Refining a minibinder against a FabA/FabZ dehydratase

The target was a FabA/FabZ beta-hydroxyacyl-(acyl-carrier-protein) dehydratase from Desulfuromonas, or possibly one domain of it. Its binding site was a largely hydrophobic helical patch, bordered by loops and a short stretch of strand.

Target sequence: MTSPVRNEILHSSCTDLRIEQDTAEQSFVLSEAFIGFSGHFPGYPIVPGVIQVLMAQIVAEQAGLVSQSPQAMQRAKFHRQLRPQERIVVRCTAKTVRGKSVIDAALLVDDELASTFWLTLA

Starting minibinder, 64 residues: MSKELFEEYASLLEQMFGAPIRAARNGGRFTKAEFRREYEKMGGDPADADAMYDAVLERVKAAQ

Predicted complex (target, then binder):
């Protein structure tokens, strides 16, 4: 099963996947032509939250941090917009909270936190 | 937004909102207005919100 948006994200990585203990990290640079932009504000594309969640899912899956795809998002905070040409660091940490698996996701630009959220099973 | 991209977004949003939409069909409280609010909160274009909800709802119906 092929997703054009997922494939373009995979091809936009600018670092190898790094895994240390329960944390996985990979960086991405999305072009202005990235097909996942919604056309929101012509001439000023921003990375939609849906895409940010997908980027975190991709990193967690590639790192083997999940046994099945997360089905829900919780505790989402979007502190700043993410733009094309920015180097986006996607960091996922596997945690167990009250006996349940959680992926704690963070997206950063220049070491500044841009967004955080949890990915959980539905 | 192209038709292909729209459907990809609908698939992703079904993944995120399918459960509350299914619950709403069975007496739950997740409404189109609430979906629109969440969609826009994530940077979605308000002009697409109603059509996107309808597409997600159709995917939920097809999965039942």
């Amino acid at each position: 099963m092929t997703s054009p948006v997922r494939n373009e994200i995979l091809h936009s990585s600018c670092t190898d996947l790094r895994i240390e203990q329960d944390t996985a990290e990979q960086s991405f640079v999305l072009s202005e032509a990235f097909i996942g932009f919604s056309g929101h504000f012509p001439g000023y594309p921003i990375v939609p939250g849906v895409i940010q969640v997908l980027m975190a899912q991709i990193v967690a899956e590639q790192a083997g941090l999940v046994s099945q795809s997360p089905q829900a998002m919780q505790r989402a905070k979007f502190h700043r917009q993410l733009r094309p040409q920015e180097r986006i660091v996607v960091r996922c940490t596997a945690k167990t909270v009250r006996g349940k698996s959680v992926i704690d996701a963070a997206l950063l630009v220049d070491d500044e936190l841009a967004s955080t959220f949890w990915l959980t099973l539905a | 937004m192209s038709k292909e991209l729209f459907e990809e977004y609908a698939s992703l949003l079904e993944q995120m909102f399918g459960a509350p939409i299914r619950a709403a069909r069975n007496g739950g409280r997740f409404t189109k207005a609430e979906f629109r609010r969440e969609y826009e909160k994530m940077g979605g274009d308000p002009a697409d919100a109603d059509a996107m909800y309808d597409a997600v709802l159709e995917r939920v119906k097809a999965a039942q």

All structures and binding effects here were computational calls drawn from predicted interfaces, and none was measured.

At the start, the binder's first helix laid L12, L13 and M16 around target V50, while E8, Y9 and Q15 supplied hydrogen bonds. Binder M42, in the second helix, lay against target G49, V50 and F78. Each round tested one or more swaps in the binder against the best design so far, called the reference.

In round 1, Q15E in the first helix gave a variant expected to fall short of the reference in binding. The glutamine had hydrogen-bonded to target Q57. The glutamate variant could not be placed reliably on the target, leaving no contacts to explain the result, and Q15 stayed.

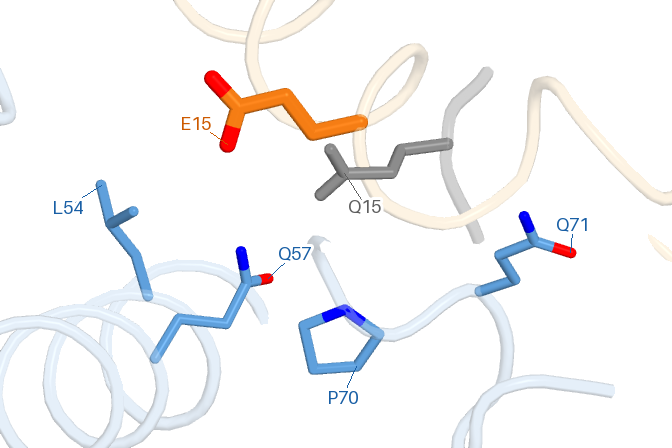
Q15E near target L54, Q57, P70 and Q71, with the old side chain gray, the new one orange and target residues blue. Throughout, dashed lines are the polar contacts of just the one model drawn; the text counts only contacts that most of the models share.

Round 2, G43D in the loop after the second helix, amounted to a large predicted improvement. Glycine had only grazed target H40. Aspartate hydrogen-bonded to H40 through its own backbone, rested against target I46 and hydrogen-bonded to target Q81. This new hold on the rim apparently outweighed losing the bond from binder Q15 to target Q57 and the contact of binder M42 with target V50. The swap was kept.

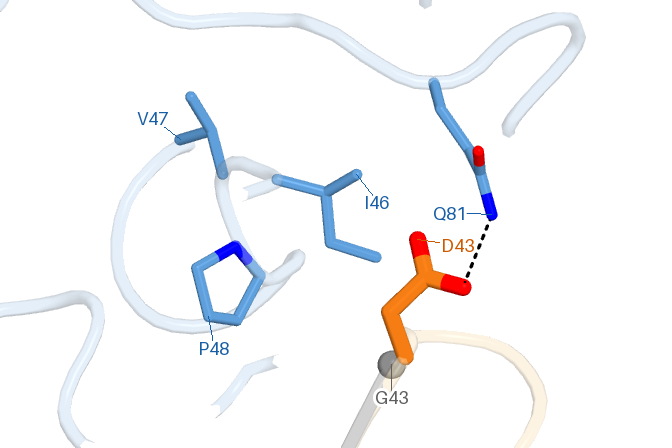
G43D beside target I46, V47, P48 and Q81.

With L13F and K41R introduced in round 3, predicted affinity rose sharply, and both entered the reference. In the first helix, F13 met target V50 as leucine had, but offered a broader nonpolar surface. In the second, K41 had merely brushed target F78, whereas R41 hydrogen-bonded to the backbone of target A76. The Q15 and M42 contacts lost in round 2 also returned. Because the swaps came together, neither could take the credit alone.

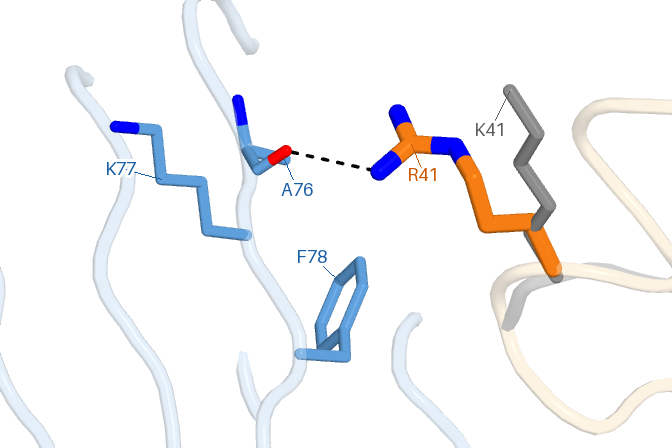
K41R beside target A76, K77 and F78.

The computed verdict on L5I, in round 4, was reduced binding. This first-helix side chain moved from target G36 to target I35 and S38. Despite some gains elsewhere, binder D43 lost target P48 and binder D45 lost target H40, suggesting that the change in branching shifted how the binder sat. L5 stayed.

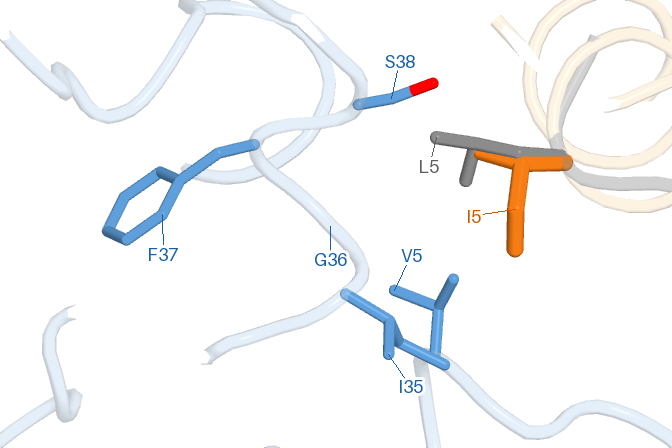
L5I near target V5, I35, G36 and S38.

In round 5, modelling suggested that D45Y greatly hindered recognition of the target. Aspartate in this binder loop had rested against target H40, while tyrosine met target F41 instead. Binder M1 and Y9 also lost target S38. The bulky ring may have fitted poorly beside H40, and the swap was dropped.

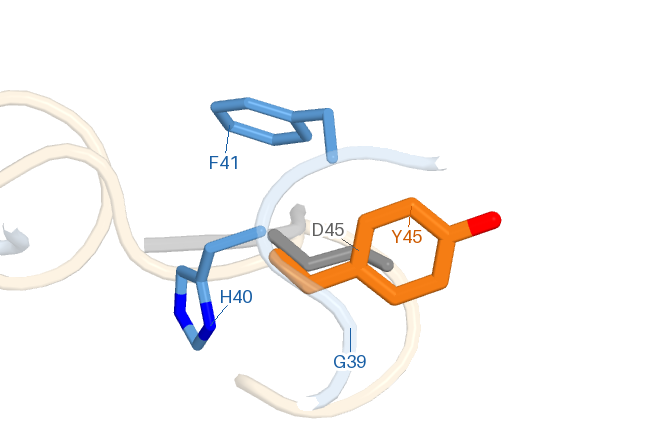
D45Y beside target G39, H40 and F41.

Given Q15E again in round 6, the variant was expected to roughly equal the reference. Glutamate kept the hydrogen bond to target Q57 and the contact with target P70, and its backbone paired with those of target Q71 and A72. Losses elsewhere, including binder M42 against target V50, may have offset that pairing. Q15 stayed, but the contrast with round 1 showed that a swap's effect can depend on the surrounding sequence.

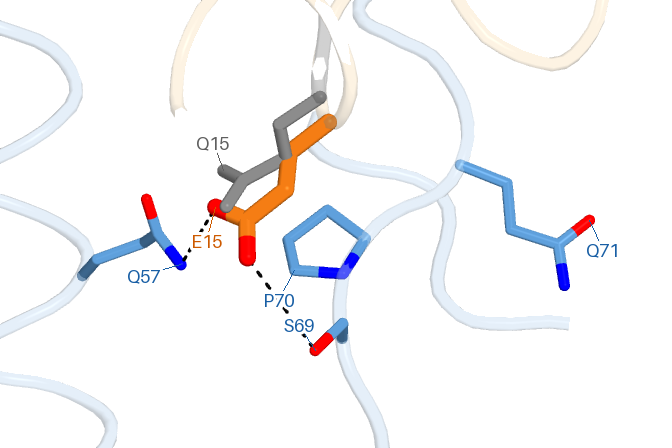
Q15E near target Q57, S69, P70 and Q71.

Round 7, M42S, amounted to a large predicted setback. Methionine had nestled among target G49, V50, M73 and F78, with a backbone hydrogen bond to G49. The serine variant had no dependable placement, though a small polar side chain would plausibly leave this hydrophobic patch unfilled. M42 was retained.

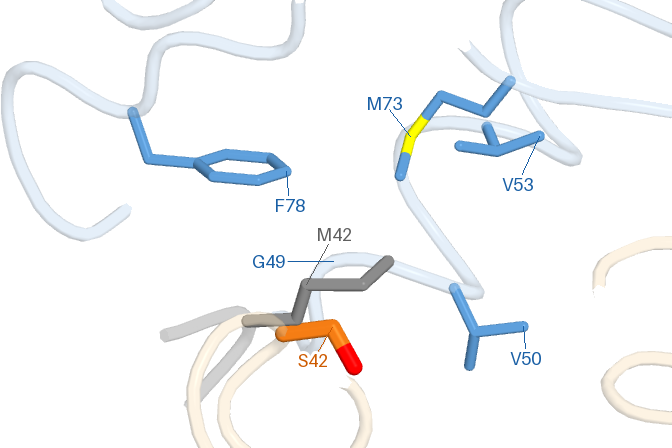
M42S among target G49, V50, V53, M73 and F78.

With G44L introduced in round 8, predicted affinity rose. The loop glycine had scarcely reached target H40, whereas leucine lay against target P48, which binder D43 gave up. A nonpolar side chain probably suited the proline ring better, and L44 joined the reference.

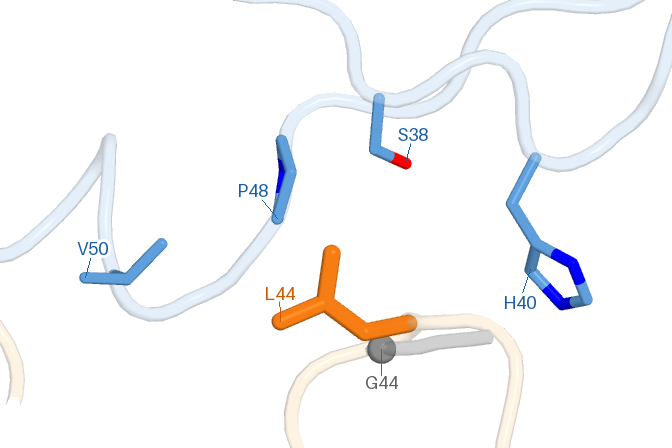
G44L near target S38, H40, P48 and V50.

In round 9, the computed verdict on L5H with D43V was greatly reduced binding. Histidine traded target G36 for I35 and S38. Valine kept target I46 and reached target F41, but lost the hydrogen bond to target Q81, while binder M42 lost target F78. Either swap could have been responsible, and both were dropped.

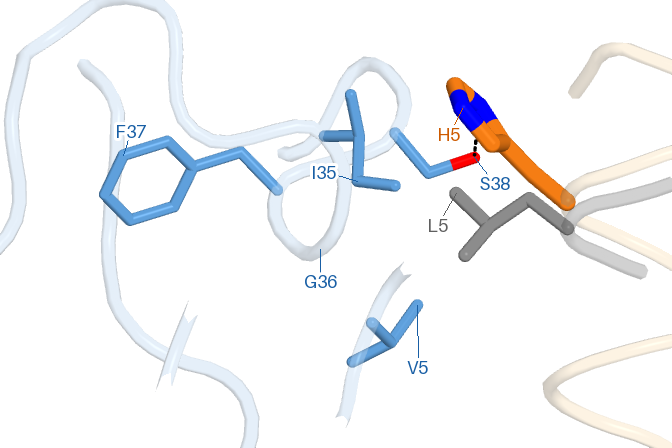
L5H near target V5, I35, G36 and S38.

Modelling in round 10 suggested that D45R hindered recognition. Arginine kept target H40, added a hydrogen bond to it from its own backbone, and reached target F41. However, binder L5 left target G36 and binder Y9 left target S38. As with tyrosine, a larger residue here seemed to disturb the first helix, so D45 stayed.

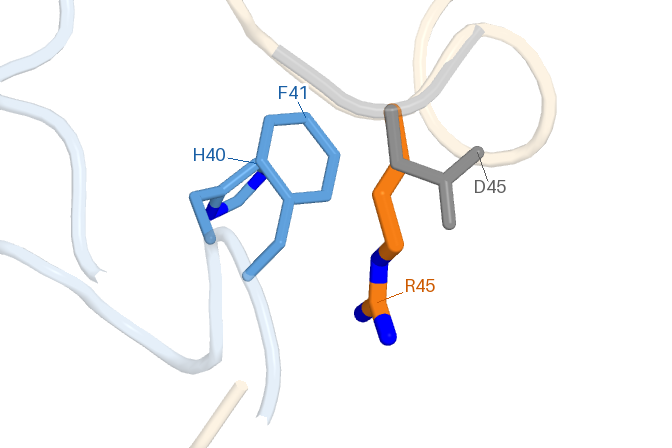
D45R beside target H40 and F41.

Given M16L in round 11, the variant was expected to surpass the reference, and it was carried forward. Methionine had touched target V50, V53 and M73, while leucine touched only V53. Meanwhile, neighbouring binder Q15 gained a hydrogen bond to the backbone of target P70. The shorter side chain may have let the first helix settle more favorably.

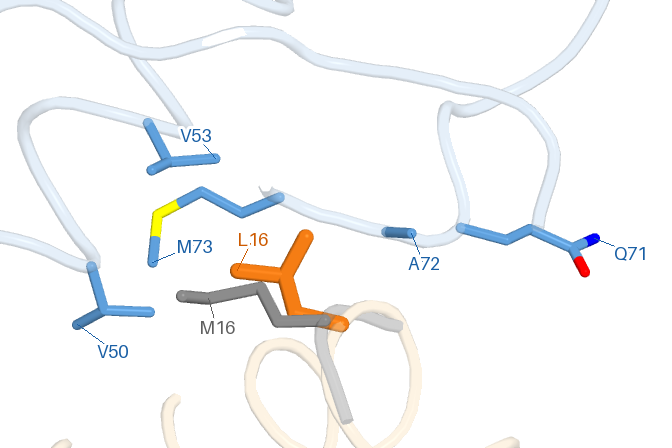
M16L near target V50, V53 and M73.

Round 12, R41I, came out as a predicted setback and was dropped. Isoleucine kept arginine's contact with target F78 but lost its bond to the backbone of target A76. The changes spread further: binder D43 lost its bond to target Q81, and binder L5 and Y9 lost target G36 and S38, respectively. Branching close to the backbone may have unsettled the end of the second helix.

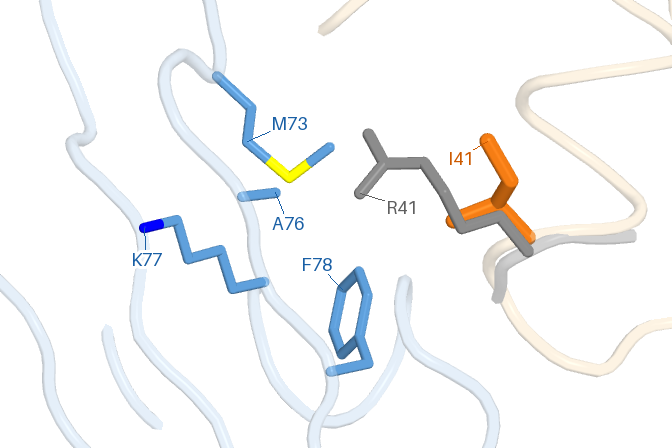
R41I near target M73, A76, K77 and F78.

With L5I introduced again in round 13, predicted affinity held about steady. Isoleucine exchanged target G36 for I35, binder Y9 gained target P48, and binder E8 lost its bond to the backbone of target V5. The binder loop kept its contacts this time, perhaps explaining the milder result than in round 4. The reference was unchanged.

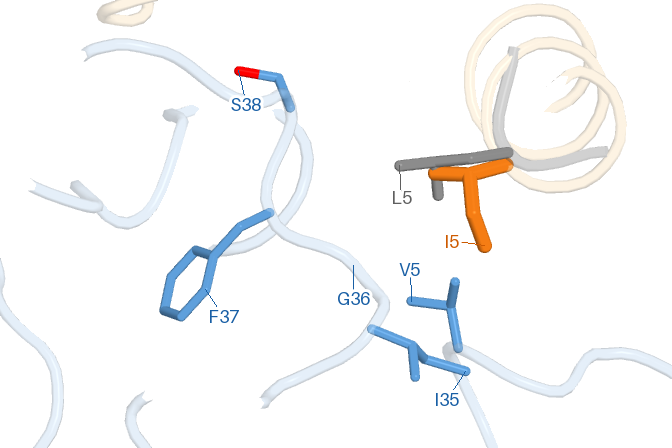
L5I beside target I35, G36, F37 and S38.

The computed verdict on E8A with R41P, in round 14, was greatly reduced binding. Alanine in the first helix still touched target V5, but lacked glutamate's hydrogen bonds to target S3 and the V5 backbone. Proline lost the bond to target A76 and hardly reached target F78. Lost polar contacts, a helix distorted by proline, or both could have been the cause. Neither swap was kept.

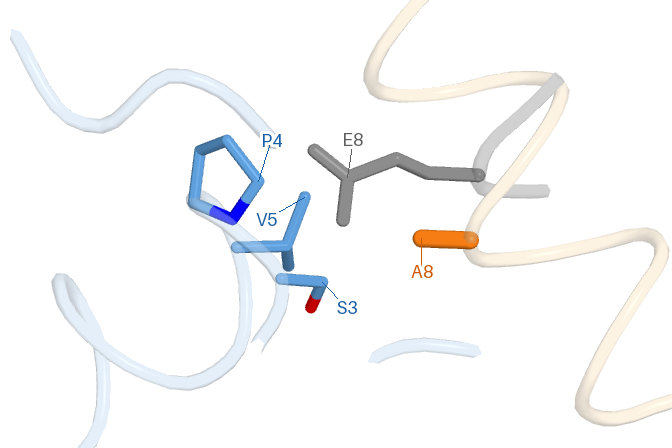
E8A beside target S3, P4 and V5.

In round 15, modelling suggested that R41M left recognition essentially unaffected. Methionine kept target F78 and lost the bond to target A76, with no changes elsewhere. That bond therefore looked dispensable, and isoleucine's cost more likely came from its shape. R41 remained in the reference.

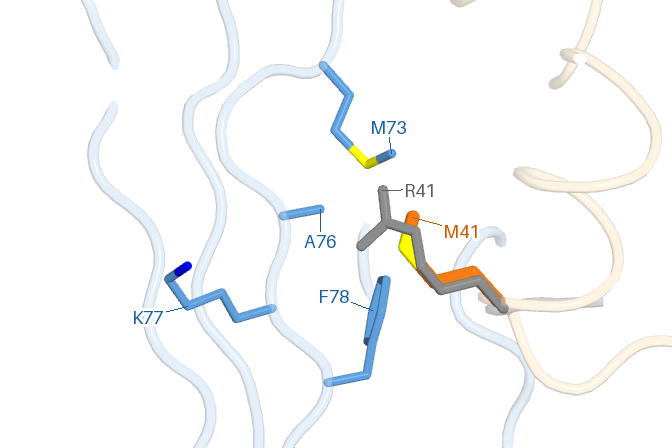
R41M near target M73, A76, K77 and F78.

Given Q15L in round 16, the variant was expected to bind less well than the reference. Leucine still touched target P70, but the hydrogen bonds to target Q57 and the P70 backbone disappeared. This edge of the site seemed to prefer a polar partner, and Q15 stayed.

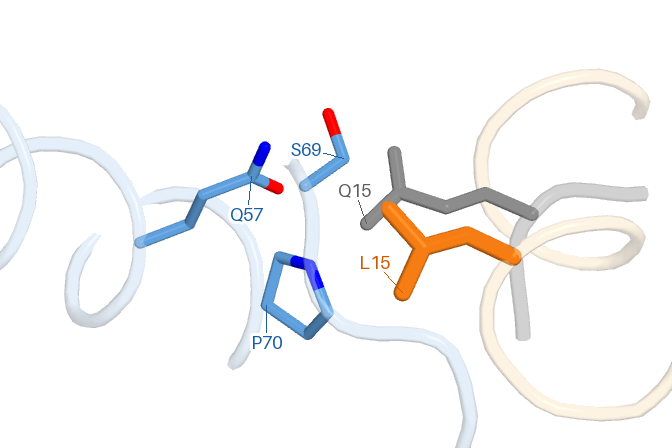
Q15L beside target Q57, S69 and P70.

Round 17, D45Y on the updated reference, amounted to a predicted setback. Tyrosine kept aspartate's contact with target H40, reached target F41, and added hydrogen bonds with target G39 and H40. Yet binder D43 lost its bond to target Q81, and binder L5 left target G36. The local gains apparently did not repay those losses, and the swap was dropped.

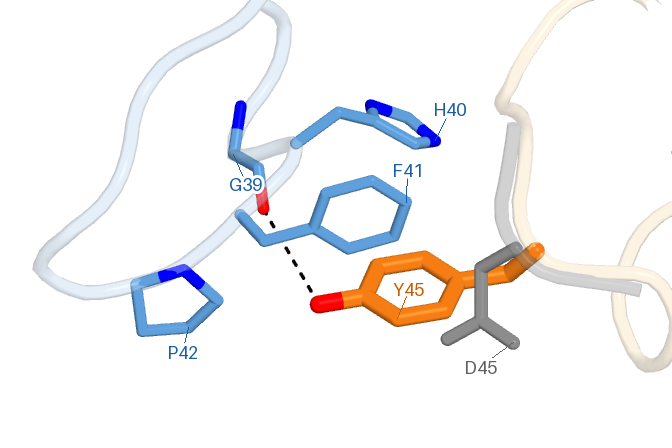
D45Y near target G39, H40, F41 and P42.

The best design overall was the reference set in round 11. It carried L13F, M16L, K41R, G43D and G44L, had a confidently modelled interface, and was predicted to bind far better than the start.

Final sequence: MSKELFEEYASLFEQLFGAPIRAARNGGRFTKAEFRREYERMDLDPADADAMYDAVLERVKAAQ

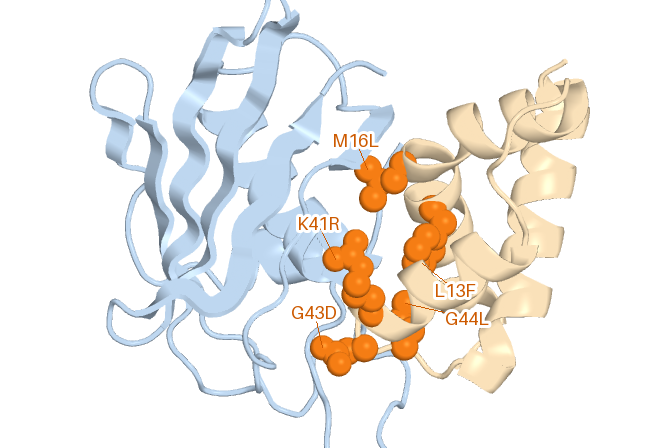
The final complex, with the target pale blue, the binder pale orange and side chains that differ from the start as orange spheres.

For this target, the predictions favored a hydrophobic center, with binder L12, F13, L16 and M42 covering target V50, V53, L54, M73 and F78. Leucine was preferred to methionine at binder position 16, and methionine strongly preferred to serine at 42. Around that center, binder E8, Y9, Q15 and D43 supplied hydrogen bonds. Single swaps supported glutamine at 15 facing target Q57, aspartate at 43 facing target Q81, and leucine at 44 against target P48. Binder position 41 did best with a long, flexible side chain, arginine or methionine, beside target F78.

The predictions argued against leucine at binder position 15, isoleucine at 41 and bulky replacements for D45, as well as the pairs L5H with D43V and E8A with R41P. Isoleucine at 5 and glutamate at 15 were neutral at best. Overall, they favored nonpolar side chains on the target's helical patch and hydrogen-bonding partners along its rim, sized so that the binder's first helix and loop could both stay seated.